# Mutational analysis of a nanobody against a DUF6894 protein

The target is a DUF6894 domain-containing protein from Methylobacterium.

Target sequence: MPRYYFDVQNGDMVCDDRGTECPDLNGVKRHMKELIASLIWNTIQSHRDQLVCRILVRDQNGNVIYMSAVSYNGAWVDFSTRAA

Starting nanobody, numbered sequentially along the chain: QVQLVESGGGPVEAGGSLRLSCAASGRTSSISIFAWFRQAPGKEREFLSVLNWDDGRTSIADSVKGRFTMSRDPAKITVYLQMNGLKPEDTAVYYCAAISFYLPGLPKSANWYYDWGQGTQVTVSS

This is the structural model for those sequences.
């Protein structure tokens, strides 16, 4: 089963040394979704409203084959400033 | 809700050794990564070491490589920092930190860590 490496960049790079075996590209996307959910959940649990990062997927030859950009931005809205 | 408690700090003479402990309690089943940081007076917080809880992989900062070693005790949900050849420059408050979600790498920036201990003081005299 092919092995893929999921590097996460958020200012600094967190390189995936171990990798994950995925049977096909759908498996790669499934693992990507799990990682994205984990990153967003951590941001929410920390009471932060901002997450901006990239995830780069590398194959066993080191080639980047997929890239995802993740952004979560929340802000309180002041209704008194919305002239309607 | 993870509580981290550091212990094992104190005064030590230059060239000496200390072993710091960080015991985790609370919702510990989700902890995936532990790290050690330190902060000397008037300086920014410095990364020292990181450990993946599931497989025991570690990474050590170059500034302390060869002198500091990180290890774990799975039975006690505890990580250790063995510090040898201590120098006055190692005087700082030492902090344990944890990540309680899946992340495939070994993050070295303090910004990744939201669970922190209160720290233990290490003072190295000459």
């Amino acid at each position: 089963m092919p092995r893929y490496y999921f590097d996460v960049q958020n200012g600094d790079m967190v390189c995936d040394d171990r990798g994950t075996e995925c049977p096909d590209l759908n498996g790669v996307k499934r693992h990507m979704k799990e990682l994205i959910a984990s990153l967003i959940w951590n941001t929410i649990q920390s009471h932060r409203d901002q997450l901006v990062c990239r995830i780069l997927v590398r194959d066993q030859n080191g080639n980047v084959i997929y890239m995802s950009a993740v952004s979560y931005n929340g802000a309180w809205v002041d209704f008194s400033t919305r002239a309607a | 809700q993870v509580q981290l408690v550091e212990s094992g700090g104190g005064p030590v003479e230059a060239g000496g050794s200390l072993r710091l402990s960080c015991a985790a309690s609370g919702r510990t089943s989700s902890i995936s990564i532990f790290a050690w940081f330190r902060q000397a007076p008037g300086k920014e917080r410095e990364f020292l070491s990181v450990l993946n809880w599931d497989d025991g992989r570690t990474s050590i900062a170059d500034s302390v490589k060869g002198r500091f070693t990180m290890s774990r005790d799975p039975a006690k949900i505890t990580v250790y920092l063995q510090m040898n050849g201590l120098k006055p420059e190692d005087t700082a408050v030492y902090y344990c930190a944890a990540i309680s979600f899946y992340l495939p790498g070994l993050p070295k920036s303090a910004n990744w860590y939201y669970d922190w201990g209160q720290g233990t003081q290490v003072t190295v005299s000459s």

All structures and binding effects described here are computed predictions, not measurements.

## 1. D55W

Binder Asp55, in CDR2, forms a salt bridge with target Arg18. Benchmarked against the starting design, the D55W variant ranks higher for predicted binding and becomes the parent. Trp55 rests against target Asp17 and Arg18, suggesting that this loop gains more from a broad aromatic surface than from the charge pair.

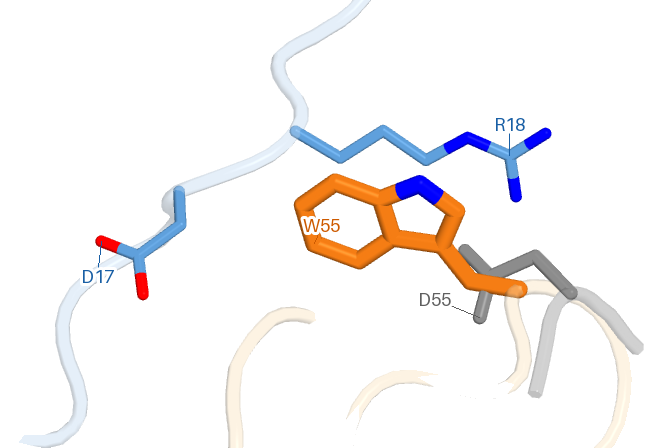
D55W beside target Asp17 and Arg18, with the old side chain gray, the new one orange and target residues blue. Dashes in these pictures mark polar contacts in a single prediction; the text goes by what most predictions agree on, which may be fewer bonds.

## 2. F101L/G105L

In CDR3, Phe101 lies against target helix residues Ser38, Leu39 and Asn42, while Gly105 grazes target loop residues Val14, Cys15 and Asp16. Predicted affinity for the F101L/G105L variant goes down sharply. No reliable binding pose emerges, and this variant alone cannot separate the two effects.

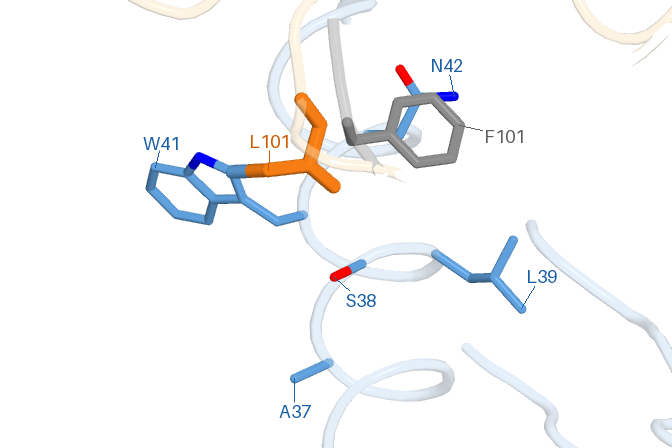
F101L near target Ser38, Leu39 and Asn42.

## 3. G105L/P107V/Y114V

Along with Gly105, this variant changes CDR3 residues Pro107, which contacts target Val14, and Tyr114, which contacts target Asn42 and Ser46 and hydrogen-bonds to Arg48. With G105L/P107V/Y114V installed, the nanobody is expected to be a far inferior binder. Its placement is uncertain, so contacts cannot explain the loss.

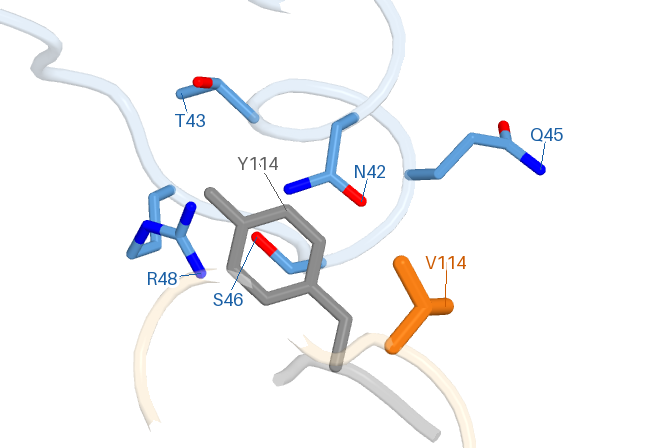
Y114V near target Asn42, Ser46 and Arg48.

## 4. F101L

This mutation alone replaces the aromatic ring lying against target Ser38, Leu39 and Asn42. Adding F101L to the parent is predicted to make binding weaker. The pose is unresolved, but the smaller leucine may cover the helix less well in this background.

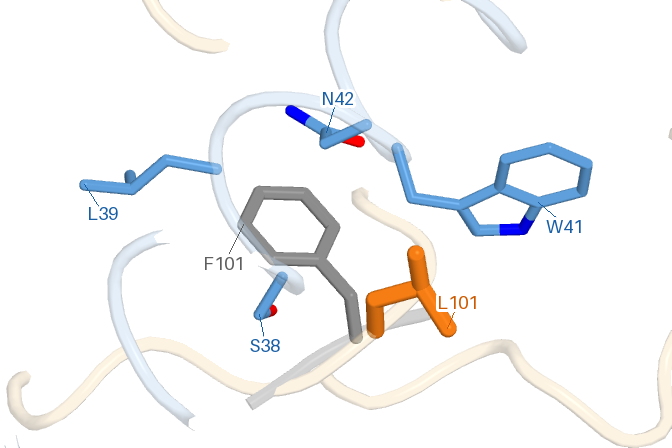
F101L beside target Ser38, Leu39, Trp41 and Asn42.

## 5. N52A/Y114V

Asn52, in CDR2, has no consistent target contact, whereas binder Tyr114 reaches target Asn42, Ser46 and Arg48. The binder is modified through N52A/Y114V, and its computed affinity rises, making this the new parent.

Ala52 also lacks a consistent contact, and Val114 only brushes target Asn42 and Ser46. Binder Asp54 gains a salt bridge with target Arg18, and binder Trp112 takes over from Phe101 against target Leu39. The benefit may come from this resettling of the interface, though neither mutation is isolated.

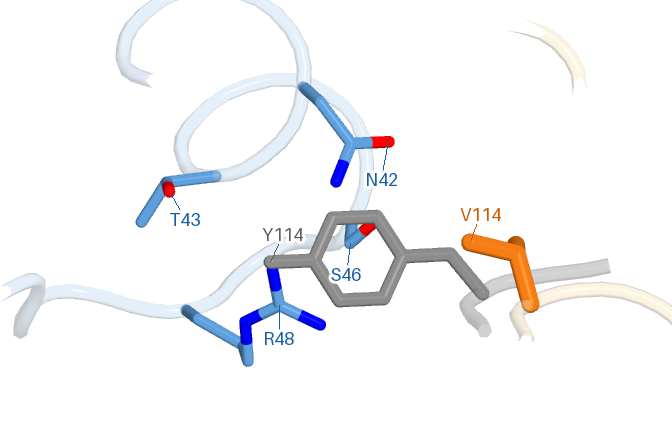
Y114V beside target Asn42, Thr43, Ser46 and Arg48.

## 6. G105L

Binder Gly105 has no side chain and lightly touches target Val14, Cys15 and Asp16. Compared with the parent, the G105L variant ranks far lower for predicted binding. No dependable pose is found. In this background, CDR3 may need glycine's small size or backbone freedom to fit beside the target loop.

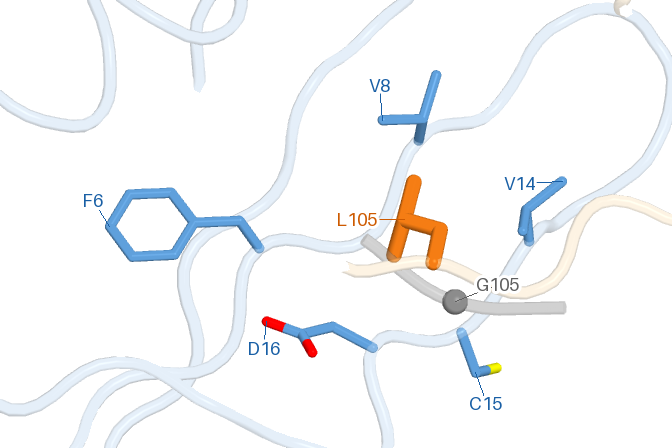
G105L near target Val14, Cys15 and Asp16.

## 7. I33A/G105L/P107V

Ile33, in CDR1, makes no lasting target contact, while binder Gly105 and Pro107 both border target Val14. Predicted affinity for the I33A/G105L/P107V variant drops steeply. The new contacts are uncertain, and G105L could account for the loss, given its effect alone.

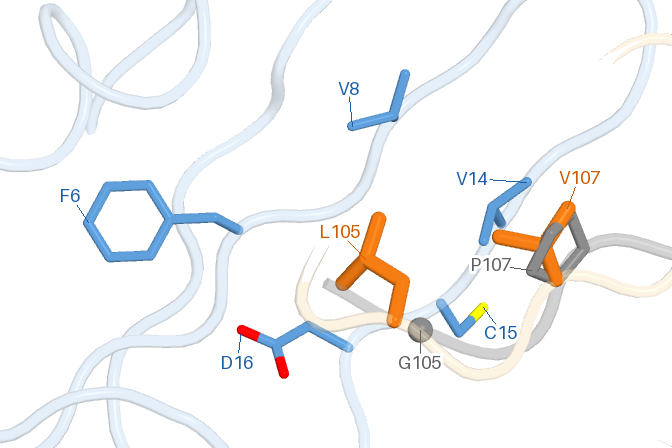
G105L and P107V near target Val14, Cys15 and Asp16.

## 8. F101L

In the current parent, Phe101 leans on target Asn42. With F101L installed, the nanobody is predicted to be an inferior binder. Leu101 instead meets target Ser38 and Trp41. Binder Asn111 gains a backbone hydrogen bond to target Arg48 and binder Val114 reaches target Gln45, but binder Leu103 leaves target Val8. That lost hydrophobic contact may outweigh the gains.

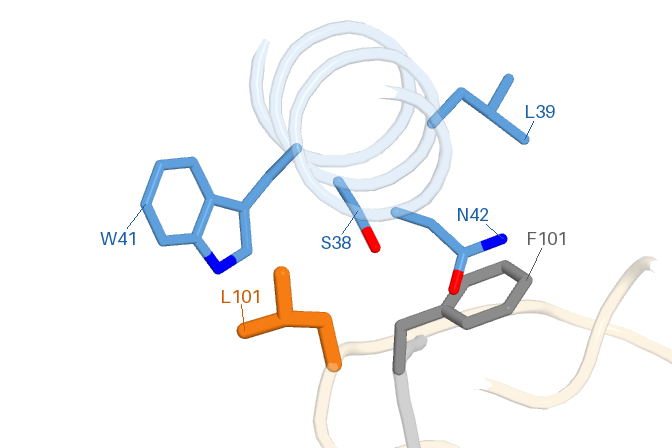
F101L with target Ser38, Trp41 and Asn42.

## 9. S100K/P107V

In CDR3, Ser100 has no stable target contact, and Pro107 sits against target Val14. Adding S100K/P107V is expected to make binding much weaker. The complex cannot be modelled reliably. Either the added charge or the loss of proline's rigidity could disturb the loop.

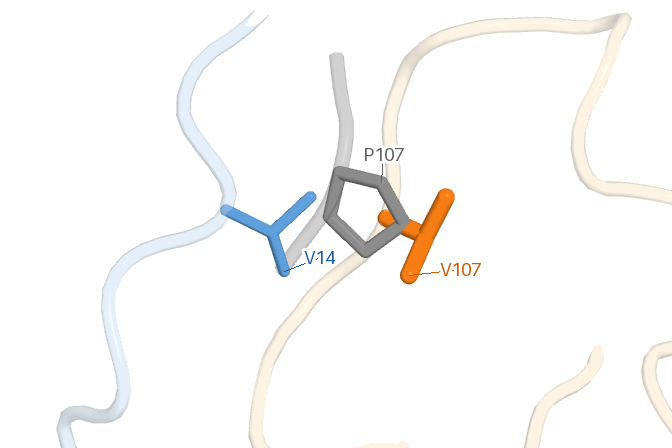
P107V beside target Val14.

## 10. R57T/P104Q/V114I

Arg57, in CDR2, forms a salt bridge with target Asp17. Binder Pro104 nestles against target Phe6, Asp16 and Leu35, and binder Val114 skims target Asn42 and Ser46. When the binder is modified through R57T/P104Q/V114I, its computed affinity falls sharply. No clear pose results. Losing the salt bridge and placing a polar glutamine on a largely hydrophobic patch are both plausible causes.

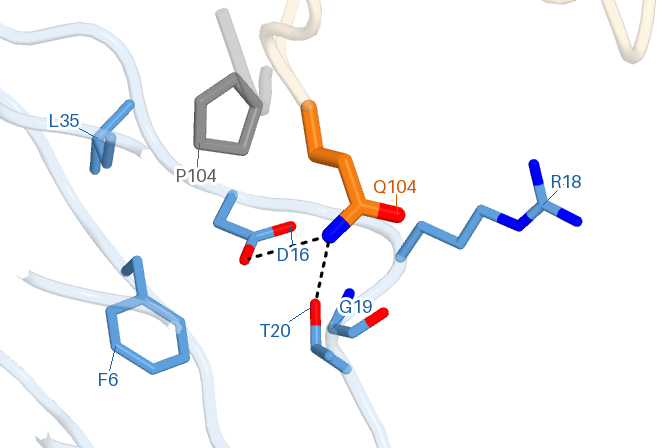
P104Q near target Phe6, Asp16 and Leu35.

## 11. G105R/P107V/V114Y

Binder Gly105 and Pro107 adjoin target Val14, and binder Val114, which here reverts to tyrosine, lightly contacts target Asn42 and Ser46. Against the parent, the G105R/P107V/V114Y variant ranks far lower for predicted binding. Its contacts are unresolved, although a long, charged arginine may fit poorly in glycine's place.

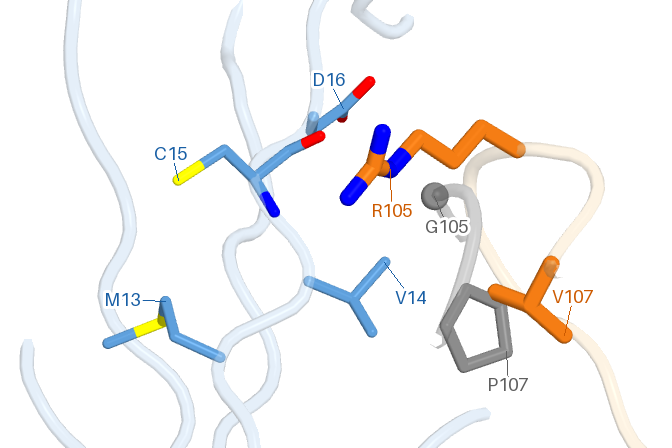
G105R and P107V near target Val14, Cys15 and Asp16.

## 12. A52N/W55D/G105F

Two CDR2 residues revert: Ala52, which has no regular target contact, and Trp55, which covers target Asp17 and Arg18. Binder Gly105, beside target Val14, becomes phenylalanine. Predicted affinity for the A52N/W55D/G105F variant goes down greatly. There is no trustworthy pose, but removing the favorable tryptophan and crowding position 105 may both contribute.

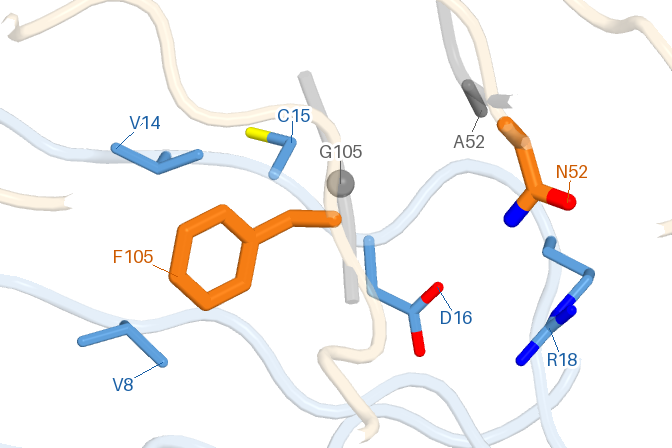
G105F and A52N with target Val14, Asp16 and Arg18.

## 13. L103Y/L106F

In CDR3, Leu103 contacts target strand residue Val8, and Leu106 grazes target Val14 and Cys15. With L103Y/L106F installed, the nanobody is expected to be a much poorer binder. Its position on the target is uncertain, and one or both aromatic rings may be too bulky here.

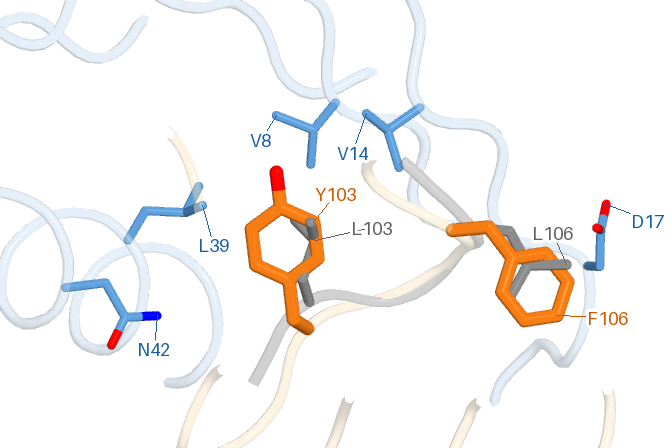
L103Y and L106F near target Val8, Val14 and Leu39.

## 14. I33A/F101L/G105L

Binder Ile33 has no persistent target contact, Phe101 rests on target Asn42, and Gly105 skims target Val14, Cys15 and Asp16. Adding I33A/F101L/G105L is predicted to make binding much tighter, and this variant becomes the parent.

Leu101 lies against target Leu39 and Asn42, and Leu105 against target Val14 and Asp16, while Ala33 gains no regular contact. Binder Ile99 now meets target Asn42, binder Tyr102 reaches target Glu34, and binder Leu103 shifts from target Val8 to Phe6. The salt bridges made by binder Asp54 and Arg57 are lost.

The mutations appear to depend on one another. On the same parent, each leucine alone lowers predicted affinity, as does I33A/G105L/P107V, and the leucine pair fares badly on an earlier parent. A smaller residue at position 33 may let CDR3 settle into a shape that accommodates both leucines, but no variant isolates that effect.

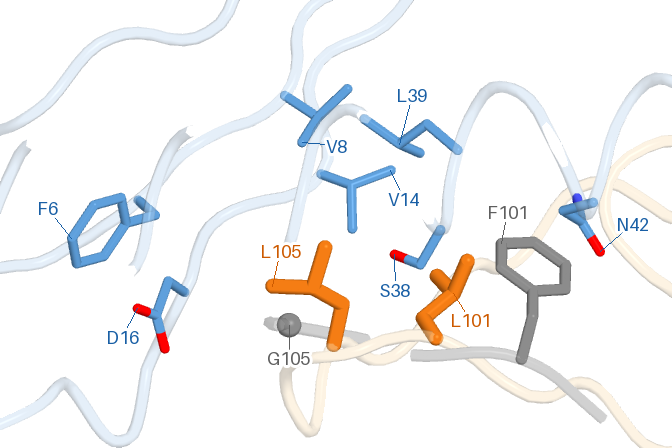
G105L and F101L with target Val14, Asp16, Leu39 and Asn42.

## 15. L101F/P107L

Binder Leu101 contacts target Leu39 and Asn42, while binder Pro107 now only brushes target Val14. The binder is modified through L101F/P107L, and its computed affinity falls steeply. No reliable pose is obtained. Phenylalanine may no longer fit the rearranged interface, or proline may be needed for loop shape.

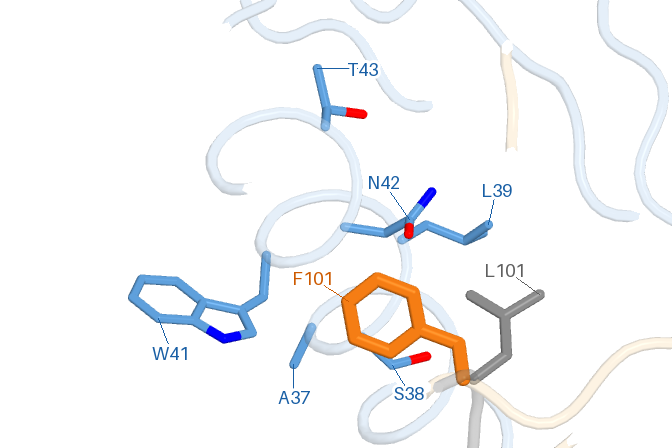
L101F near target Leu39 and Asn42, with the variant laid onto the parent's pose.

## 16. W55D

Binder Trp55 still covers target Asp17 and Arg18. Benchmarked against the parent, the W55D variant ranks lower for predicted binding. Asp55 scarcely reaches target Arg18, which now forms a salt bridge with binder Asp54 and contacts binder Arg57. These interactions apparently do not make up for the tryptophan's surface, in agreement with variant 1.

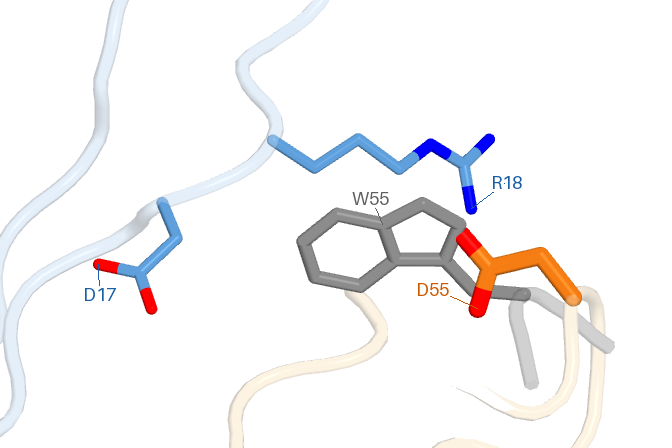
W55D beside target Asp17 and Arg18.

## Final design and target preferences

The best design is variant 14, which carries I33A/N52A/D55W/F101L/G105L/Y114V. It ranks far above the starting nanobody for predicted binding, and its interface is modelled with confidence.

Final sequence: QVQLVESGGGPVEAGGSLRLSCAASGRTSSISAFAWFRQAPGKEREFLSVLAWDWGRTSIADSVKGRFTMSRDPAKITVYLQMNGLKPEDTAVYYCAAISLYLPLLPKSANWYVDWGQGTQVTVSS

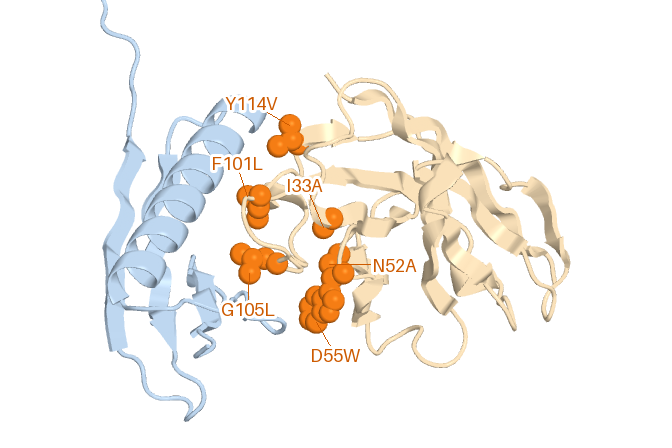
The final complex, with the target pale blue, the binder pale orange and side chains that differ from the start as orange spheres.

The predictions favor a largely hydrophobic CDR3 spanning the target's helix, strand and neighboring loop. Two aromatic binder residues, never mutated here, contact the target broadly. Tyr102 hydrogen-bonds to target His31, lies against Glu34 and Leu35, and makes a backbone hydrogen bond with Ser38. Trp112 covers target Val8, Asn10, Val14 and Leu39. Binder leucines add further packing: Leu101 on target Leu39 and Asn42, Leu103 on target Phe6 and Leu35, and Leu105 on target Val14 and Asp16.

At binder position 55, the predictions prefer tryptophan to aspartate, even beside a charged target loop. Valine suffices at 114 in combination with Ala52. Leucines at 101 and 105 are favored only when introduced together with Ala33.

The predictions argue against enlarging binder position 105 in the other combinations tested, and against paired aromatics at 103 and 106. They also favor keeping binder Pro104 and Pro107, since every variant replacing either fares far worse, although always alongside other mutations.